The target is the cellobiose-specific IIA component of a PTS system from Chloroflexota.

Target sequence: MTDFNEWEQTLFQLILHAGSARSFAKEAAEYAENYQWEDAEKSLQQANDEQTQAHKINTSIITKAARGEDVPFSVLLVHSLDLLMLAWAEIDNTEQVIRMNKRIETLEKEVAKCQNQQSKK

Starting minibinder: SSLSPEERRRARRAIRELRELFVRYADADDAGDSKAAAKAFREIAEALERADPEVVARYLEESGDPSDANFYYLIILFVVGRELIRASQ

This is the structural model for those sequences.
């Protein structure tokens, strides 16, 4: 019973960290869409920190299995791994959103410069 | 039909190799050695590609050992998940 409770808590911690990583990644993307770069980078760092914690739990689980320890294969385990993979994908997507919006902001500034130069003529 | 002795030996070796490679990956990752971790990850992926999945699956069914089966499926999820994310970029 105690071992099952510890196992369940381990999976809940993985889910918590993966869920937090996803939430911070969404925040970072929202900041990037508004060109709030300091806030975007801060939220992205928080997402990566949470993902690192989730990743460490996942690798600890697989290491136990690699050493022959009993690791129950359950619906809860599969769900926690799904959320971890979704967190990886969302962080990667957020990094792309940041890169795209930096280019958009730069282009908007260049268009504004061109329009200003045209109006002086 | 049942596995040949050679097929059984190959499956056992593949699982043992994957266990050793993953421990190496985890140790490198814990140490922050990104180069060693990346090398170990690539070796895991290559070992999975060399293993005949049908033969490994039959070996796991034949043995009835959930420890080997659970490990094998966990490492597949670990590798495939990361490869799918990388391919979507």
């Amino acid at each position: 019973m105690t071992d099952f409770n510890e196992w369940e808590q381990t999976l809940f911690q993985l889910i918590l960290h993966a869920g937090s990583a996803r939430s911070f990644a969404k925040e970072a993307a929202e900041y990037a869409e508004n060109y709030q770069w300091e806030d975007a980078e801060k939220s992205l760092q928080q997402a990566n920190d949470e993902q690192t914690q989730a990743h460490k739990i996942n690798t600890s689980i697989i290491t136990k299995a690699a050493r022959g320890e009993d690791v129950p294969f359950s619906v809860l385990l599969v769900h926690s791994l799904d959320l971890l993979m979704l967190a990886w994908a969302e962080i990667d997507n957020t990094e792309q959103v940041i890169r795209m919006n930096k280019r958009i902001e730069t282009l908007e500034k260049e268009v504004a410069k061109c329009q200003n130069q045209q109006s002086k003529k | 039909s049942s596995l040949s002795p050679e097929e059984r030996r190959r499956a056992r070796r593949a699982i043992r190799e994957l266990r050793e490679l993953f421990v190496r990956y985890a140790d490198a990752d814990d140490a922050g050695d990104s180069k060693a971790a990346a090398k170990a990850f690539r070796e895991i992926a290559e070992a999975l590609e060399r293993a005949d999945p049908e033969v490994v699956a039959r070996y796991l069914e034949e043995s009835g050992d959930p420890s080997d089966a659970n490990f094998y499926y966990l490492i597949i999820l670990f590798v495939v998940g990361r490869e799918l994310i990388r391919a979507s970029q």

Every structure and binding outcome here is predicted by computation, and none is measured.

What do the binder replacements S67N and N70M, both in helix 4, do to the starting design?

Result: A predicted gain, and this variant becomes the parent, the design on which further edits are made. Met70 gives up Asn70's hydrogen bond to the target's Val71 backbone and rests against target Val71, Phe73 and Leu77, while binder Asn67 bonds to the backbone of target Gly68. Either the nonpolar cover or the new bond could be responsible.

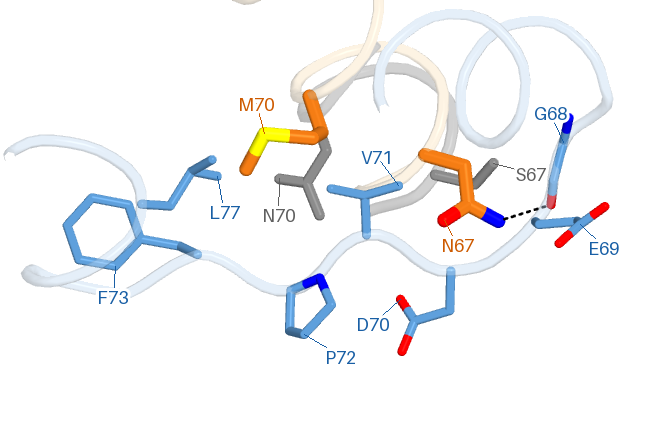
N70M and S67N near target Gly68, Val71, Phe73 and Leu77, with old side chains gray, new ones orange and target residues blue. Here and below, any dashes link polar atoms that lie close in one sampled model; a bond that most other predictions lack is treated as absent in the text.

How does this parent respond to F22M, D29A and F71Y?

Result: The variant scores far below it. In the parent, Phe22 and Phe71 both touch target Ile62, and Asp29 hydrogen-bonds to target His55. The altered binder cannot be placed reliably, so no new contacts can explain the loss.

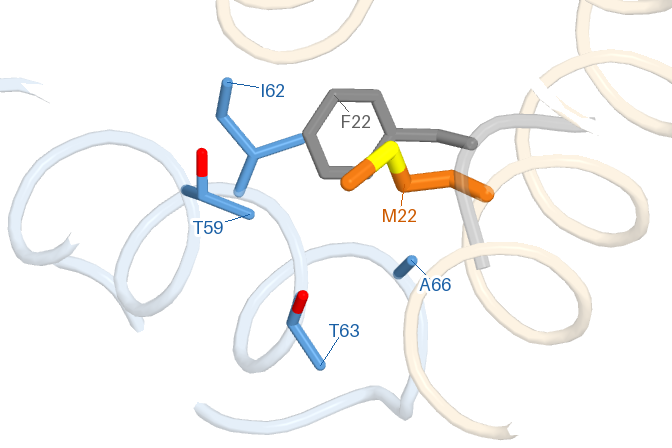
F22M beside target Thr59, Ile62 and Thr63.

What follows from D29S, N67L and M70R?

Result: A large predicted loss. Binder Ser29 loses the bond to target His55, and Leu67 the bond to target Gly68. Binder Arg70 forms a salt bridge with target Asp70 but leaves target Leu77, so the new charge pair apparently cannot repay what is surrendered.

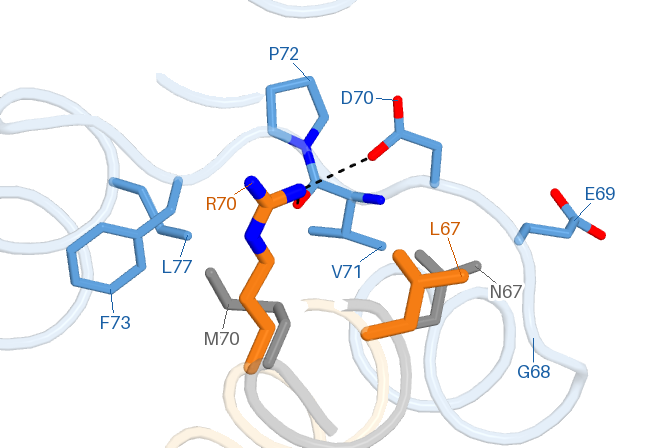
M70R and N67L beside target Gly68, Asp70, Val71 and Phe73.

How do F22V, Y25L and F71S fare together?

Result: They score far below the parent, with no dependable model of the complex. The step removes the rings that meet target His55 and the surface around target Ile62. Smaller side chains plausibly leave these areas poorly covered.

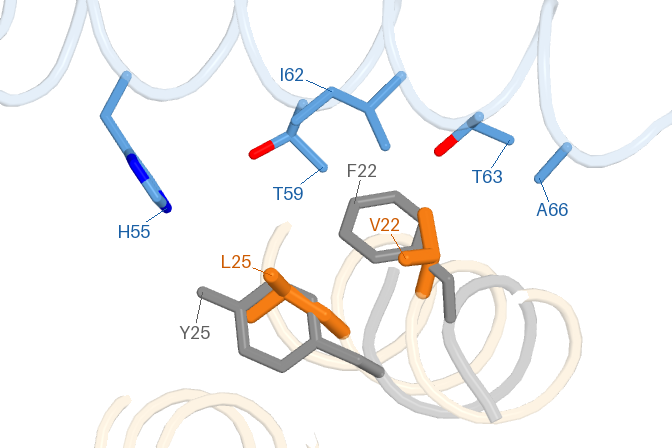
F22V and Y25L near target His55, Thr59 and Ile62.

What happens with M70V, L77R and A87F?

Result: A large predicted gain, and all three pass into the new parent. Like the leucine before it, binder Arg77 lies against target Leu81, but it adds a bond to that residue's backbone and a salt bridge with target Asp82. Binder Val70 still touches target Val71 and Phe73, while Phe87, in a binder loop, makes no lasting contact. Arginine is the likeliest contributor, though it is not tested alone.

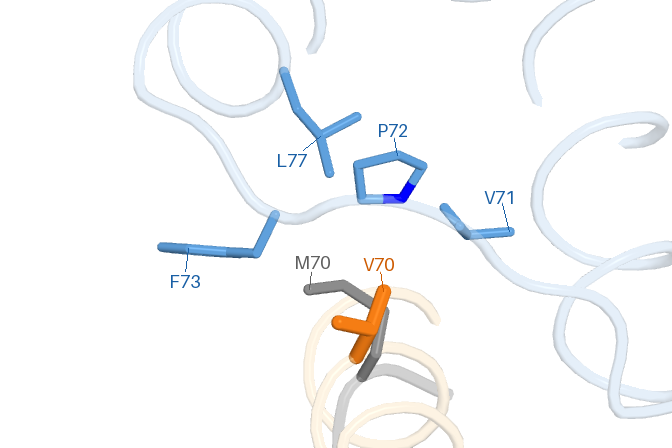
M70V beside target Val71, Phe73 and Leu77.

Where do L74Y and R82F leave the design?

Result: It scores far below the parent. Binder Leu74 touches target Ile62 and Leu77, whereas Tyr74 meets Leu77 and Leu81. Binder Phe82 keeps arginine's contact with target Trp88. The distant bond from binder Asp29 to target His55 disappears, suggesting that added bulk shifts the fit.

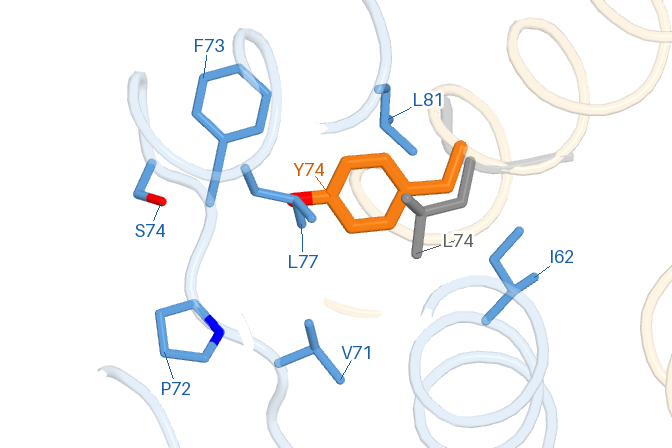
L74Y among target Ile62, Leu77 and Leu81.

What is the effect of R19K, Y72W and G81T?

Result: The variant scores about level with the parent, which is retained. Binder Lys19 still touches target Ala66 but lacks arginine's backbone bonds to target Ala65 and Ala66. Binder Thr81 adds contact with target Met85 and Trp88, and binder position 72 stays out of the interface. These effects may be small or may cancel.

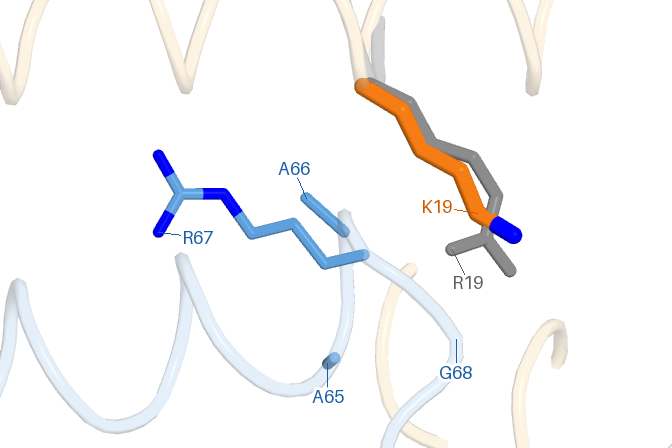
R19K beside target Ala65, Ala66 and Arg67.

How does the pair D29Q and R77F compare with the parent?

Result: It brings a large predicted loss. Binder Gln29 preserves the bond to target His55. Binder Phe77 lies against target Leu81 and Met85, but its ring can neither pair with target Asp82 nor bond to the Leu81 backbone. That points toward, without proving, a need for arginine's charged tip.

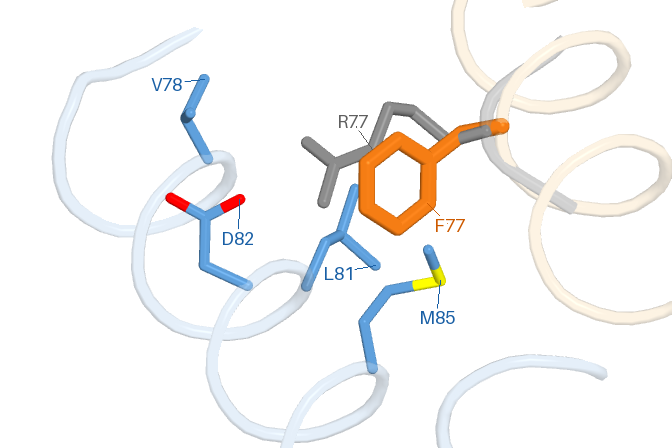
R77F near target Leu81, Asp82 and Met85.

What comes of G81T and I85F, toward the end of helix 4?

Result: Essentially no predicted change, so neither is kept. Binder Thr81 again reaches target Met85 and Trp88. Binder Phe85 stays on Trp88 and trades isoleucine's contact with Met85 for target Ala89 and Asp92. Extra contact at this end seems to bring little.

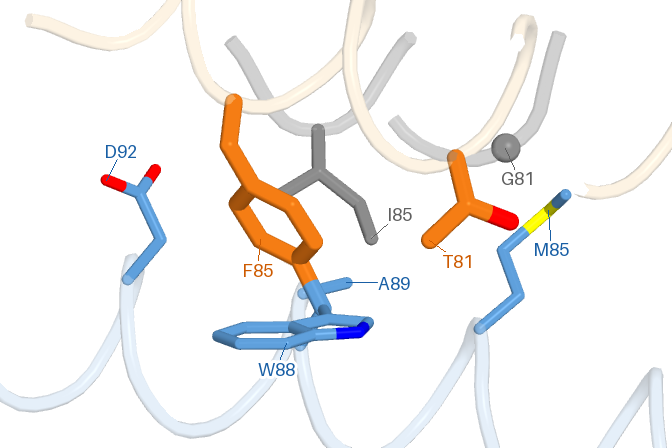
I85F and G81T near target Met85, Trp88, Ala89 and Asp92.

How does a step combining Y73V, R77Y and I85V turn out?

Result: It scores below the parent. Binder Tyr77 offers target Asp82 a hydrogen bond in place of the salt bridge. Binder Val73 only grazes target Phe73 and loses target Leu81, while binder Val85 loses target Met85. Both the missing charge and the shorter reach could contribute.

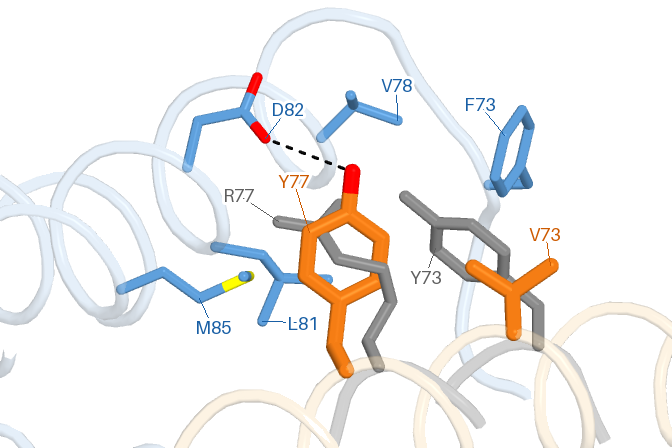
R77Y and Y73V near target Phe73, Leu81 and Asp82.

What if R77Y is paired with Y25S?

Result: The predicted loss is large. Binder Tyr77 again replaces the salt bridge with a hydrogen bond. In helix 1, Ser25 no longer reaches target His55, and binder Asp29 lets go of it too. Releasing this histidine may be why the loss exceeds that of the previous step.

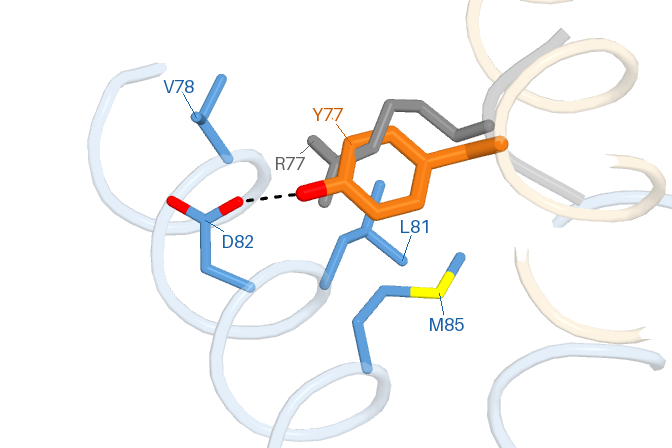
R77Y beside target Leu81, Asp82 and Met85.

What do R19V and F22N do in helix 1?

Result: The pair scores far below the parent. Binder Asn22 hydrogen-bonds to target Thr63 but gives up the ring's spread across target Thr59, Ile62 and Thr63. Binder Val19 loses the backbone bonds to target Ala65 and Ala66. Since the Lys19 variant lacks those bonds without evident cost, the missing ring is the stronger suspect.

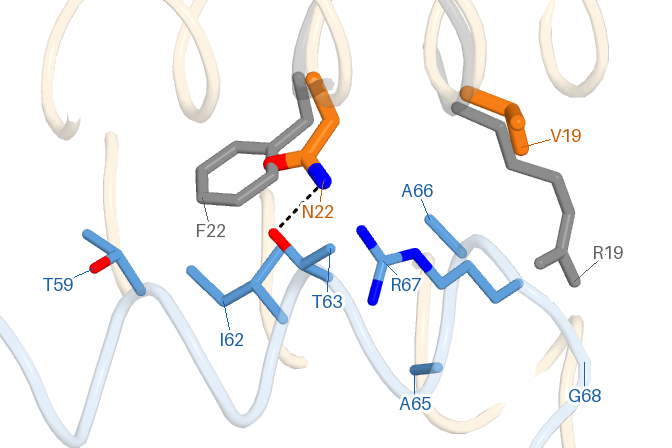
F22N and R19V near target Ile62, Thr63, Ala65 and Ala66.

How does the binder take R19Y, Y73F and R82Y?

Result: With a large predicted loss. Binder Phe73 keeps tyrosine's contacts, but binder Tyr19 makes no backbone bonds and Tyr82 hardly reaches target Trp88. Binder Arg77 also loses its bond to the target's Leu81 backbone. The contacts do not single out a cause.

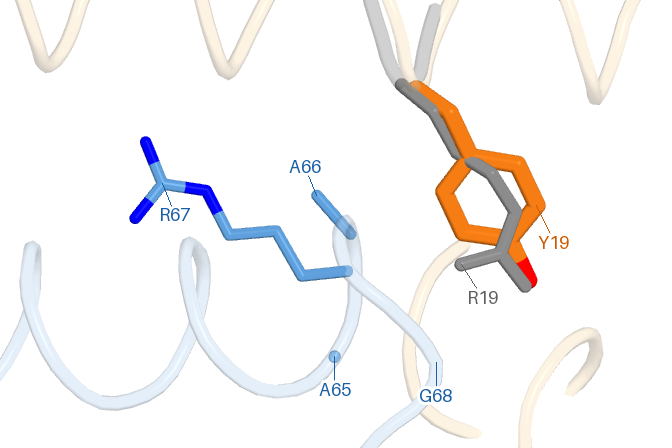
R19Y beside target Ala65, Ala66 and Arg67.

What is the outcome of F22L, Y73K and R77M?

Result: This variant scores far below the parent. Binder Met77 retains contact with target Leu81 but none of arginine's polar links, and binder Lys73 loses Leu81. Binder Leu22 exchanges target Thr59 for Ala66. A new salt bridge between binder Asp27 and target Arg67 evidently does not compensate.

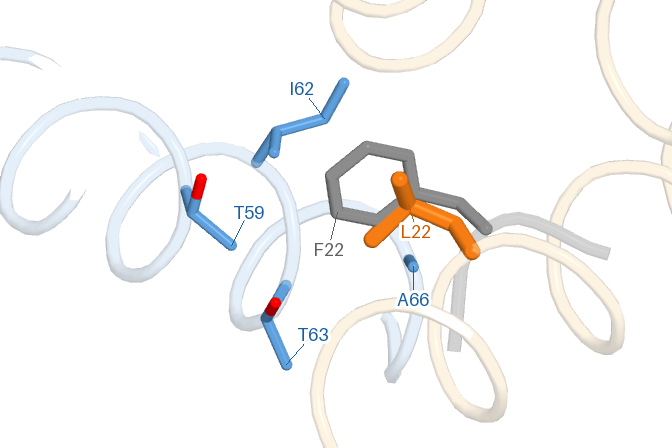
F22L among target Thr59, Ile62, Thr63 and Ala66.

Where does the combination F22R, A26K and F78L lead?

Result: To a large predicted loss, with no trustworthy placement on the target. The parent's Phe22 and Phe78 both lean on target Ile62, and its Ala26 just brushes target Thr63. Long, charged side chains may suit this uncharged patch poorly, though shrinking binder position 78 could also matter.

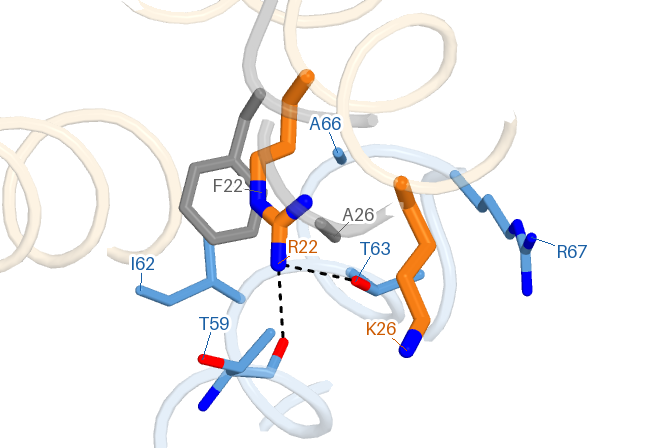
F22R and A26K near target Ile62, Thr63 and Arg67.

How do Y73I and I85W affect the design?

Result: It scores below the parent. Binder Ile73, like valine earlier, scarcely meets target Phe73, suggesting that this position needs a ring's reach. Binder Trp85, despite its size, keeps target Trp88 but loses target Met85. The binder's Asp29 and Arg77 also lose their bonds to target His55 and the Leu81 backbone, respectively.

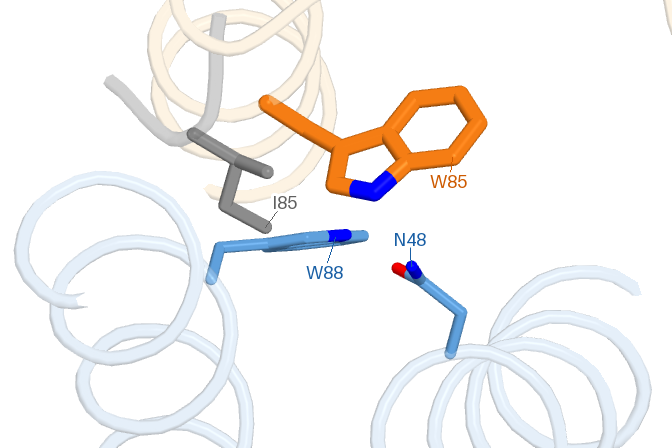
I85W near target Asn48 and Trp88, with the old binder laid onto the new pose.

What changes with F71N and L74A?

Result: There is a large predicted loss. Binder Asn71 gains a backbone bond to target Ala66 but leaves target Ile62, and binder Ala74 swaps target Leu77 for Leu81. Hydrogen bonds from binder Arg19, Asp29 and Arg77 are lost as well, as though thinning the nonpolar centre unsettles its surroundings.

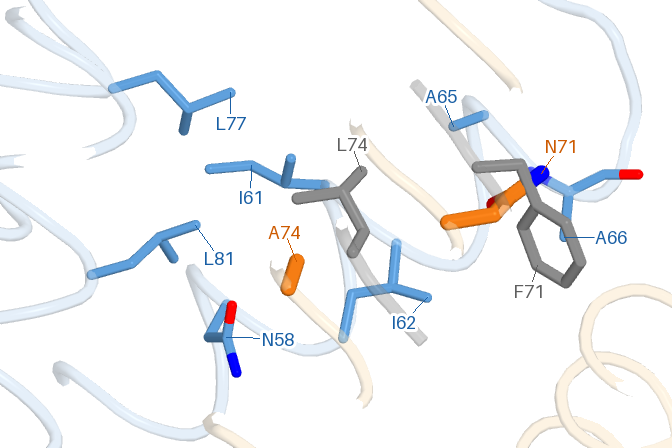
L74A and F71N near target Ile62, Ala66, Leu77 and Leu81.

How do F22Q, D29G and F71L compare with the parent?

Result: They score below it. Binder Gly29 loses target His55, and binder Leu71 loses target Ile62. Binder Gln22 still touches Ile62 while hydrogen-bonding to target Thr63, which may help explain a milder loss than in the other steps that replace Phe22.

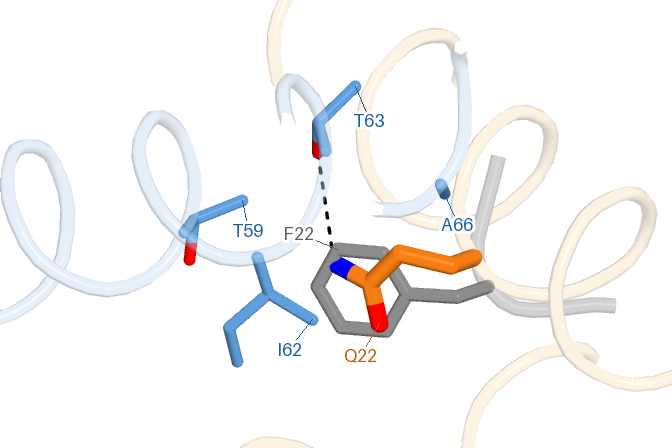
F22Q beside target Ile62, Thr63 and Ala66.

The best design overall carries S67N, N70V (by way of methionine), L77R and A87F. It scores far above the start, and its interface is predicted with confidence.

Final sequence: SSLSPEERRRARRAIRELRELFVRYADADDAGDSKAAAKAFREIAEALERADPEVVARYLEESGDPNDAVFYYLIIRFVVGRELIRFSQ

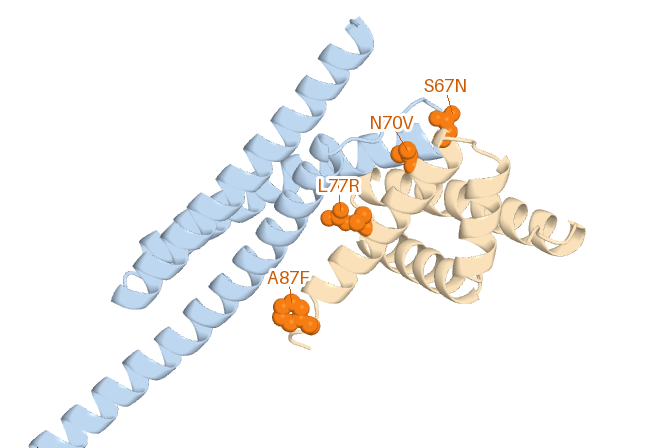
The whole final complex, with the target pale blue, the binder pale orange and side chains that differ from the start as orange spheres.

The predictions favor a nonpolar centre, with binder Phe22, Phe71, Leu74 and Phe78 gathered around target Ile62. Beside it, binder Val70 covers target Val71 and Phe73, and a ring at binder position 73 spans target Phe73 and Leu81. Binder Arg82 and Ile85 rest on target Trp88, where added bulk brings no predicted gain.

Among polar contacts, they favor arginine at binder position 77, long enough to lie along target Leu81 and charged to pair with target Asp82. Binder Tyr25 and Asp29 supply hydrogen bonds to target His55, and a long, basic side chain suits binder position 19 beside target Ala66.

The changes to avoid are removing the central rings, resizing binder Leu74, neutralizing binder Arg77 and releasing target His55. Because every step combines replacements, each of these preferences remains an inference.